# Designing a minibinder against a MarR family regulator

The target is a MarR family winged helix-turn-helix transcriptional regulator from Alphaproteobacteria.

Target sequence: MLSSRVTKMLSKVYSEEYGFSTPEWRVLVHVARREKMSVREIHDSVYLEKPSVSRAVAKLEQAGLLAKSTCDADHRLVEIEITDAGLKVFNAIVPDALSFEAALLEAFTLKERQDLHHLLLRLQDALDRQAEPVVQQSPKSRADT

Starting binder, 74 residues: QYYDFYVILEAIGQQIRRAKRLKKKAKKNNSKAVKEAKKLLKKYLKILKRGEKRSKNPEEKELYRQLIELIQSN

The site is mostly helical. It combines the target's N-terminal region with a leucine-rich stretch from Phe100 to Leu127, edged by charged side chains. All structures here are computed, and each outcome comes from comparing modelled interfaces, with nothing measured. Every design mutates the running best, initially the starting binder.

## Design 1: I47M and Q66F

What happens when helices 2 and 3 change together? With I47M and Q66F, the design is predicted to bind far worse. Binder Ile47 originally contacts target Phe108, Glu112 and Leu116, while Gln66 meets target Leu2 and Arg5. The mutant cannot be placed reliably, and neither mutation can be singled out.

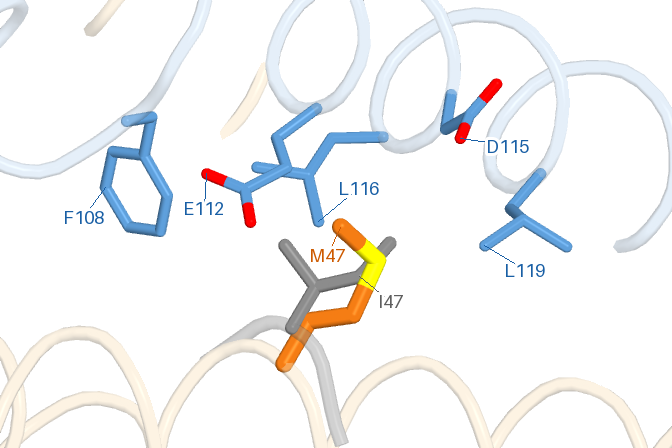
I47M overlaid on the earlier pose, with the old side chain gray, the new one orange, and target residues including Phe108 and Leu116 blue. Dashes in these pictures mark polar contacts in a single prediction; the description keeps to bonds found in a majority of the models.

## Design 2: I16L

Does swapping isomers in helix 1 matter? I16L is predicted to bind far worse. Binder Ile16 only grazes target Leu123, so direct contacts do not explain why the mutant lacks a dependable pose.

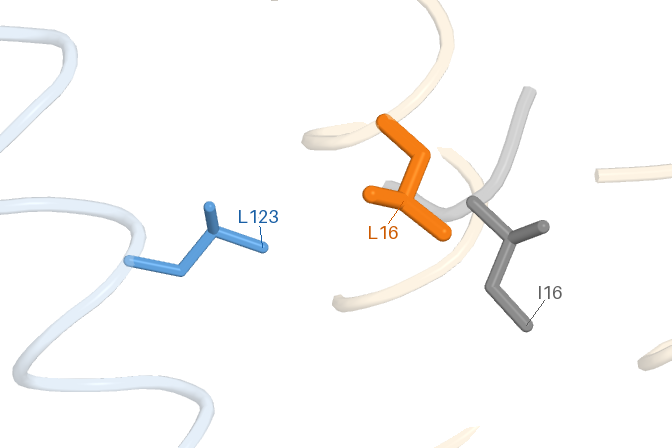
I16L beside target Leu123.

## Design 3: Y3W and Y64H

What do different aromatic rings do? Y3W with Y64H makes predicted binding far worse. Binder Tyr3, in a loop, makes only faint contacts, but Tyr64 hydrogen-bonds to the backbone of target Leu104 and rests against Ala107 and Phe108. No reliable pose emerges, and either mutation could be responsible.

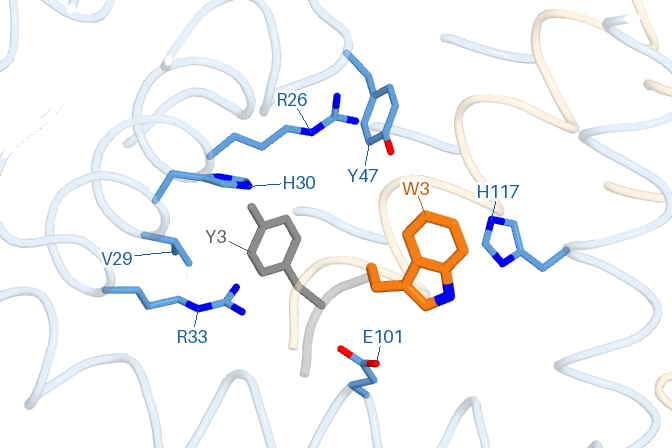
Y3W overlaid on the earlier pose, near target His30, Arg33 and Glu101.

## Design 4: E60L

What if a helix 3 acid becomes nonpolar? E60L is predicted to bind about as well as the running best. Leucine keeps the contacts with target Ala103 and Leu104 and adds Met9 and Phe100. Losses elsewhere, including binder Glu10's salt bridge to target Arg26, may offset that packing.

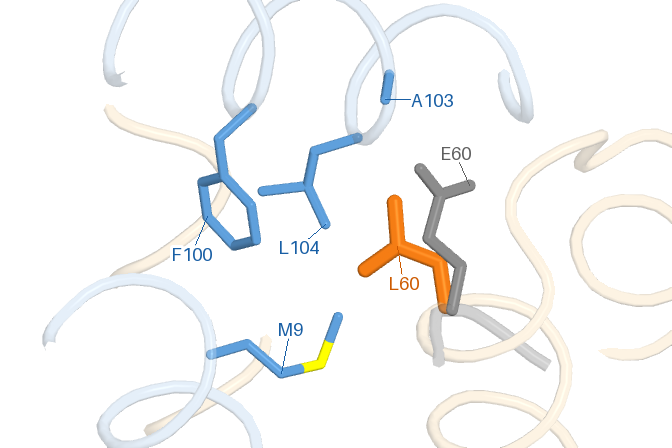
E60L among target Met9, Phe100, Ala103 and Leu104.

## Design 5: Q1E, R54E and Y64I

How do two acids and an isoleucine fare? Q1E, R54E and Y64I leave predicted binding about the same. Binder position 54 loses its salt bridge to target Glu112, and position 64 loses its hydrogen bond but still meets target Phe108. Binder Glu1 only brushes target Arg33. New contacts from binder Tyr3 and Tyr6 may compensate.

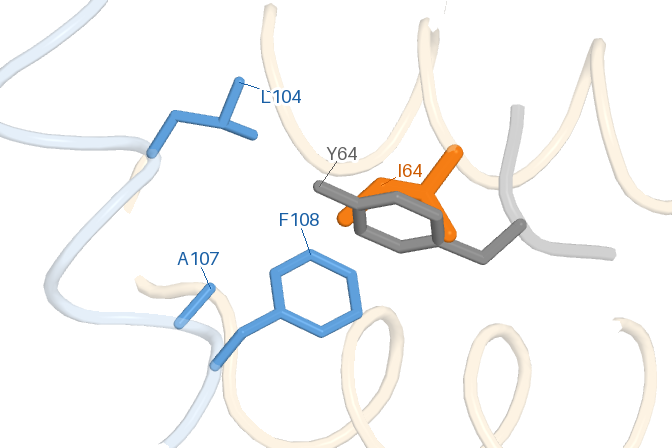
Y64I near target Leu104, Ala107 and Phe108.

## Design 6: D4G and I47M

What follows from pairing a loop glycine with methionine? The D4G and I47M design is predicted to bind far worse, with no trustworthy pose. Binder Asp4 scarcely reaches target Glu101, whereas Ile47 sits in the interface. Sharing I47M with design 1 casts suspicion on methionine without isolating it.

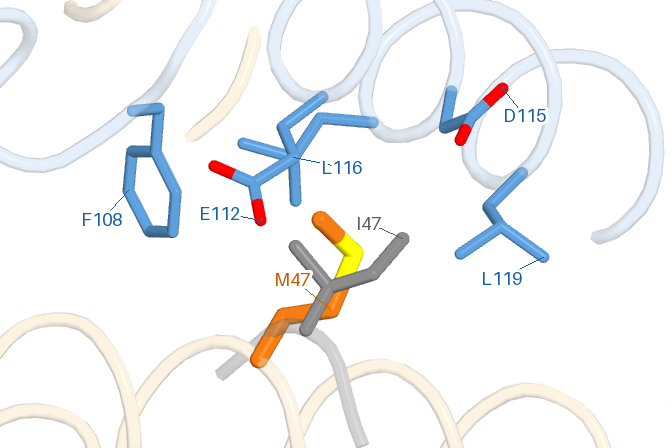
I47M near target Phe108, Glu112 and Leu116.

## Design 7: F5L

What does removing a ring from helix 1 do? Here F5L is predicted to bind worse. Leucine retains target Phe108 and Arg113 and gains Leu104, but gives up Glu101, Leu105 and Leu116. In this pose, the smaller side chain seems to cover the patch less fully.

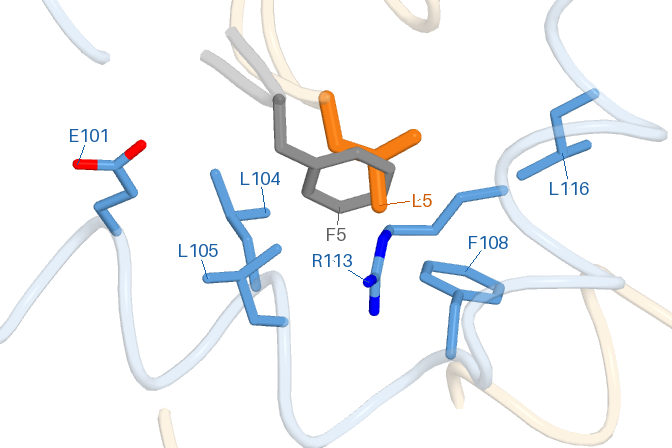
F5L among target Glu101, Leu104, Leu105 and Phe108.

## Design 8: I47L

What if a side-chain branch moves in helix 2? Predicted binding is far worse with I47L. Binder Ile47 lies against target Phe108, Glu112 and Leu116, and the mutant has no convincing placement. Both residues are hydrophobic, suggesting that shape matters in this sequence background.

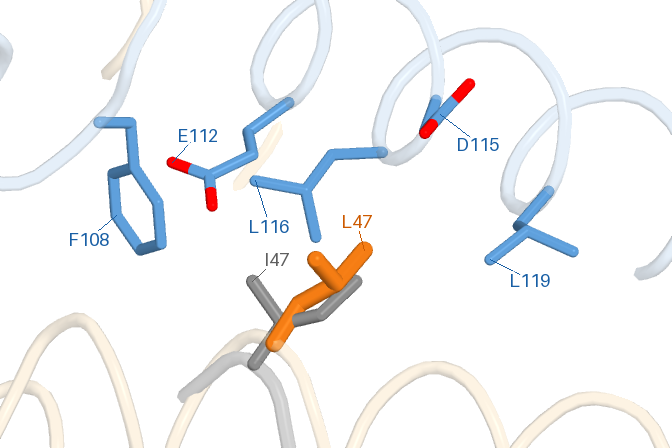
I47L beside target Phe108, Glu112 and Leu116.

## Design 9: Q1N

Does shortening the first side chain matter? Q1N leaves predicted binding essentially unchanged. Neither amide holds a lasting target contact, as might be expected at a loose chain end.

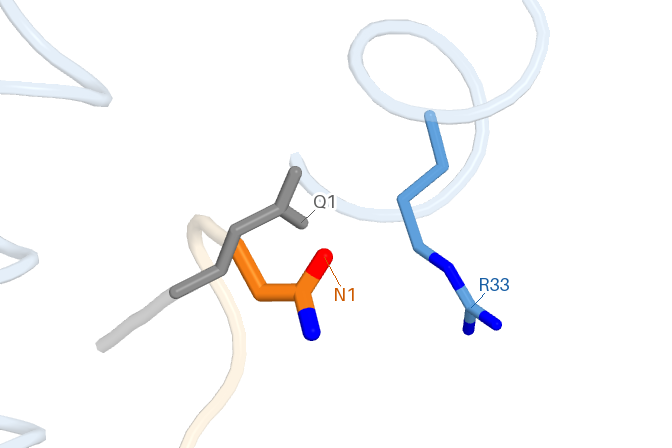
Q1N with target Arg33.

## Design 10: A11Y, G51A and S55H

What happens when three small residues grow? Together, A11Y, G51A and S55H give far worse predicted binding. Binder Ala11 originally meets target Leu120, while binder Gly51 and Ser55 skim target Ala107. Crowding is plausible, but without a reliable mutant pose it cannot be located.

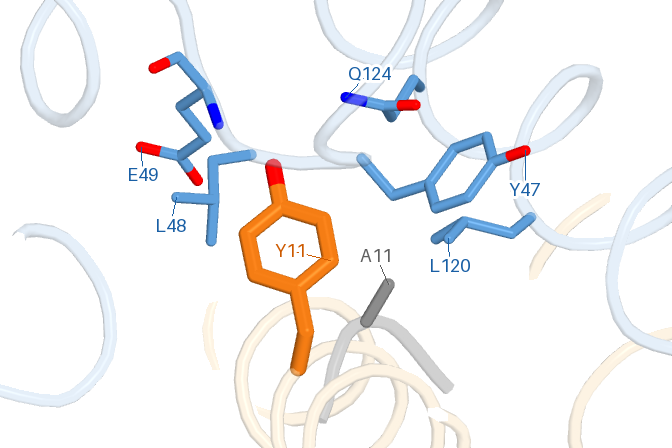
A11Y near target Tyr47, Leu120 and Gln124.

## Design 11: A11D, L45V and I47L

How does a new acid combine with two aliphatic swaps? The A11D, L45V and I47L design is predicted to bind better and becomes the running best. Binder Asp11 keeps alanine's contact with target Leu120 and adds a salt bridge to the positively charged Arg26. Binder Leu47 trades target Phe108 for Asp115, and position 45 remains off the interface.

The salt bridge is an appealing explanation, though its effect is not isolated. I47L alone is strongly unfavorable in design 8, so the accompanying mutations evidently matter.

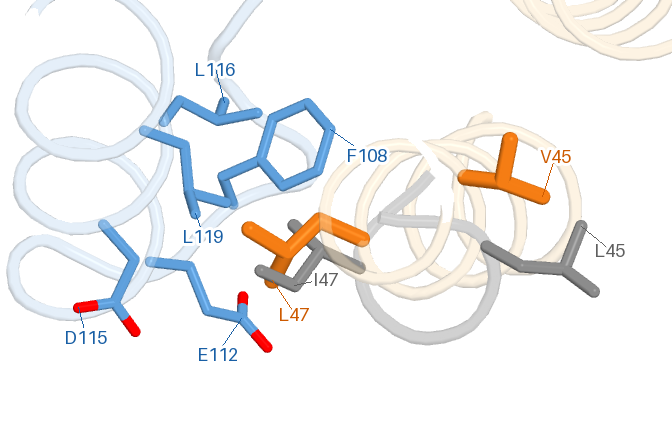
I47L and L45V with target Glu112, Asp115 and Leu116.

## Design 12: F5L

How does leucine at position 5 fare in this background? F5L is now predicted to bind about the same and is not kept. Binder Phe5 contacts only target Glu101, and Leu5 has no persistent partner. With its earlier hydrophobic contacts already gone, the ring may have little to lose.

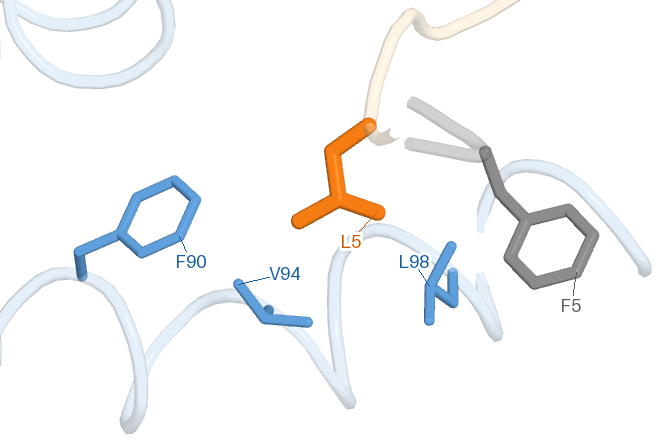
F5L with the old binder overlaid on the new pose, near target Phe90, Val94 and Leu98.

## Design 13: E10H, L40V and G51E

What comes of rearranging charges and trimming a leucine? With E10H, L40V and G51E, the binder is predicted to bind far worse. Binder Glu10 previously hydrogen-bonds to target Tyr14, Leu40 meets target Arg122 and Leu123, and Gly51 lies near target Phe108. Lost contacts or an acid beside a nonpolar ring could hurt, but the mutant's placement is too uncertain to tell.

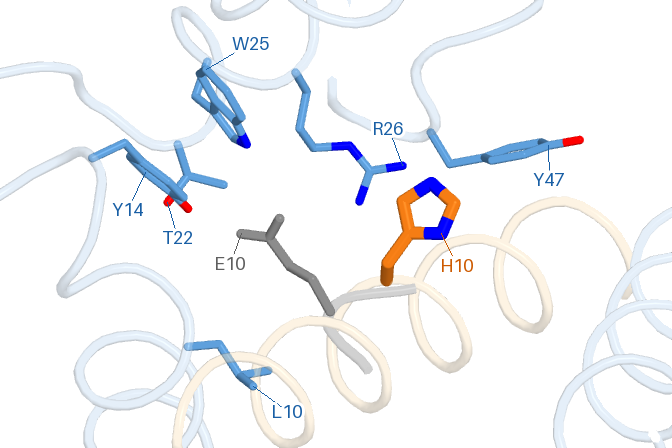
E10H overlaid on the earlier pose, near target Leu10, Tyr14 and Arg26.

## Design 14: R18T and Y44W

What if one interface residue shrinks and another grows? R18T with Y44W is predicted to bind far worse. Binder Thr18 still touches target Leu127 but lacks arginine's salt bridge to Asp128. Binder Trp44 keeps target Leu116, Leu119 and Leu120 but loses tyrosine's hydrogen bond to the Leu116 backbone. Since most packing survives, either or both polar losses may be responsible.

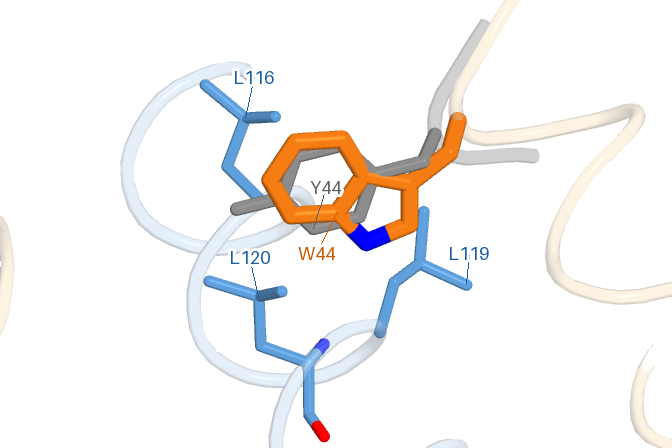
Y44W against target Leu116, Leu119 and Leu120.

## Design 15: S31L, G51M and Y64L

What do three nonpolar replacements do? Predicted binding is worse with S31L, G51M and Y64L. Binder Met51 gains packing against target Phe108 and Leu116, but Leu64 loses tyrosine's hydrogen bond to target Leu104, and binder Leu31 holds no contact. The pose also shifts, so losses elsewhere may outweigh the local gain.

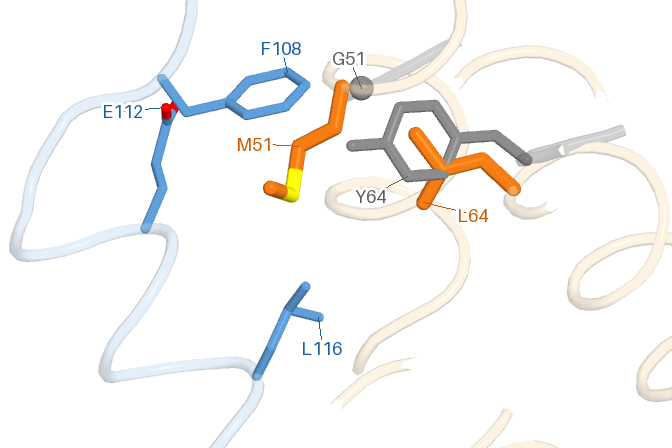
G51M and Y64L with the old binder overlaid on the new pose, near target Phe108 and Leu116.

## Design 16: Y2F and I12L

How do two conservative swaps fare? The Y2F and I12L design is predicted to bind better, and both mutations carry forward. Where binder Tyr2 only brushes target Leu98, Phe2 lies against target Arg33, a chemically suitable partner for an aromatic ring. Binder Leu12 retains target Leu120, and binder Phe5 gains target Phe90. The benefit may come from either mutation or from this wider repacking.

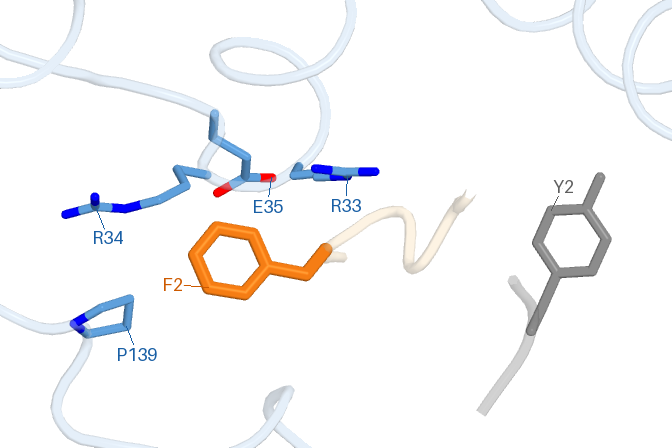
Y2F with the old binder overlaid on the new pose, near target Arg33 and Arg34.

## Design 17: L67D

What if a helix 3 leucine becomes charged? L67D is predicted to bind far worse. Binder Leu67 rests on target Leu2, whereas aspartate hardly reaches target Ser3 and the pose moves. A short, charged side chain probably cannot replace that hydrophobic contact.

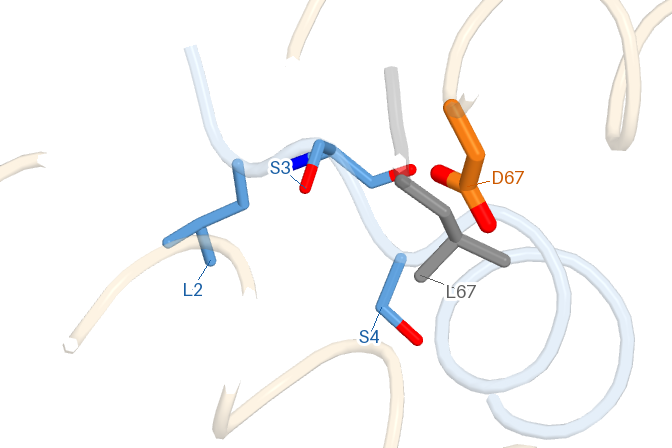
L67D near target Leu2, Ser3 and Ser4.

## Design 18: F5L

What does leucine at position 5 do alongside Y2F and I12L? This time F5L is predicted to bind better and joins the running best. Binder Phe5 occupies a patch including target Trp25, Val29 and Phe90. With Leu5 the pose shifts: its side chain meets target Leu104, Leu105 and Phe108, and its backbone hydrogen-bonds to target Glu101. Binder Tyr6 also gains a hydrogen bond to target Trp25.

One mutation has thus given three different outcomes, suggesting that its value depends on the pose the surrounding sequence allows.

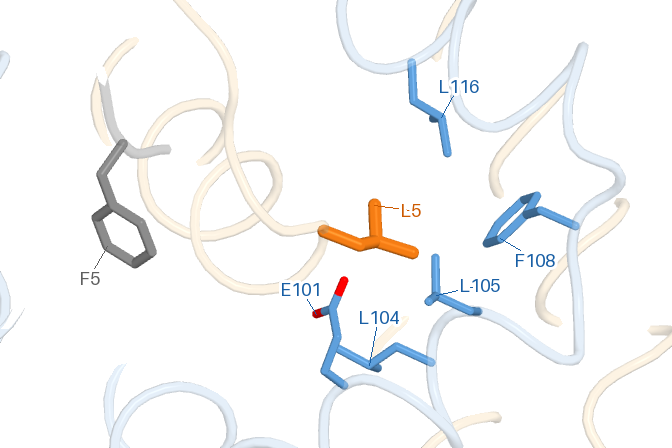
F5L with the old binder overlaid on the new pose, near target Leu104, Leu105 and Phe108.

## Design 19: Q1W, Y6K and E36M

What happens when the N-terminus and two helices change? Q1W, Y6K and E36M make predicted binding far worse. Binder Tyr6 engages target Trp25, Phe100 and Glu101, while lysine turns to target Leu10. Binder Trp1 makes only glancing contact, and Met36 keeps target Ala126. Losing the aromatic contacts is a likely cause, though untested alone.

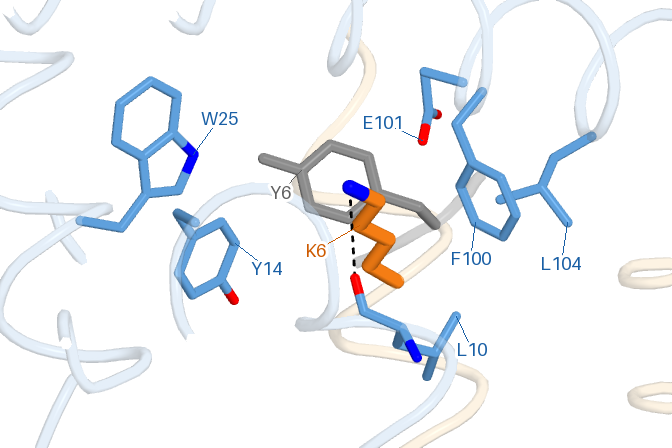
Y6K among target Leu10, Trp25, Phe100 and Glu101.

## The overall best

Design 18 is the overall best and is predicted to bind far better than the start. It carries Y2F, F5L, A11D, I12L, L45V and I47L.

Final sequence: QFYDLYVILEDLGQQIRRAKRLKKKAKKNNSKAVKEAKKLLKKYVKLLKRGEKRSKNPEEKELYRQLIELIQSN

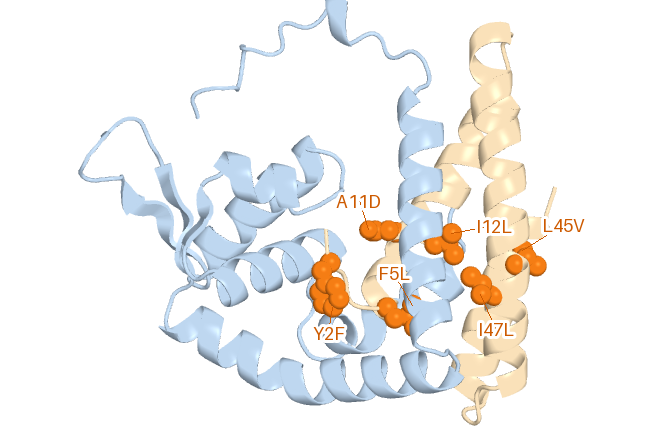
The final complex, with the target pale blue, the binder pale orange and the mutated side chains as orange spheres.

## What this target wants from a binder

The predictions favor nonpolar packing along the target's leucine-rich helices, supplied by binder Leu5, Ile8, Leu40, Tyr44 and Leu47. Binder Leu63, Leu67 and Leu70 cover the hydrophobic residues near the target's N-terminus.

Around this core, the favored design pairs binder acids at 10 and 11 with target Arg26, Arg18 with target Asp128, and Arg50 and Arg54 with target Glu112. Binder tyrosines at 6 and 44 supply both packing and hydrogen bonds. Positions 1 and 60 appear more tolerant, as do 54 and 64 in one combination.

The predictions argue against aspartate at binder position 67, leucine at 16, and the tested combinations that put methionine at 47, enlarge Gly51, or replace Tyr6 or the Arg18 and Tyr44 pair. Leucines at 5 and 47 are favored only in certain backgrounds, so each is best judged together with the rest of the binder.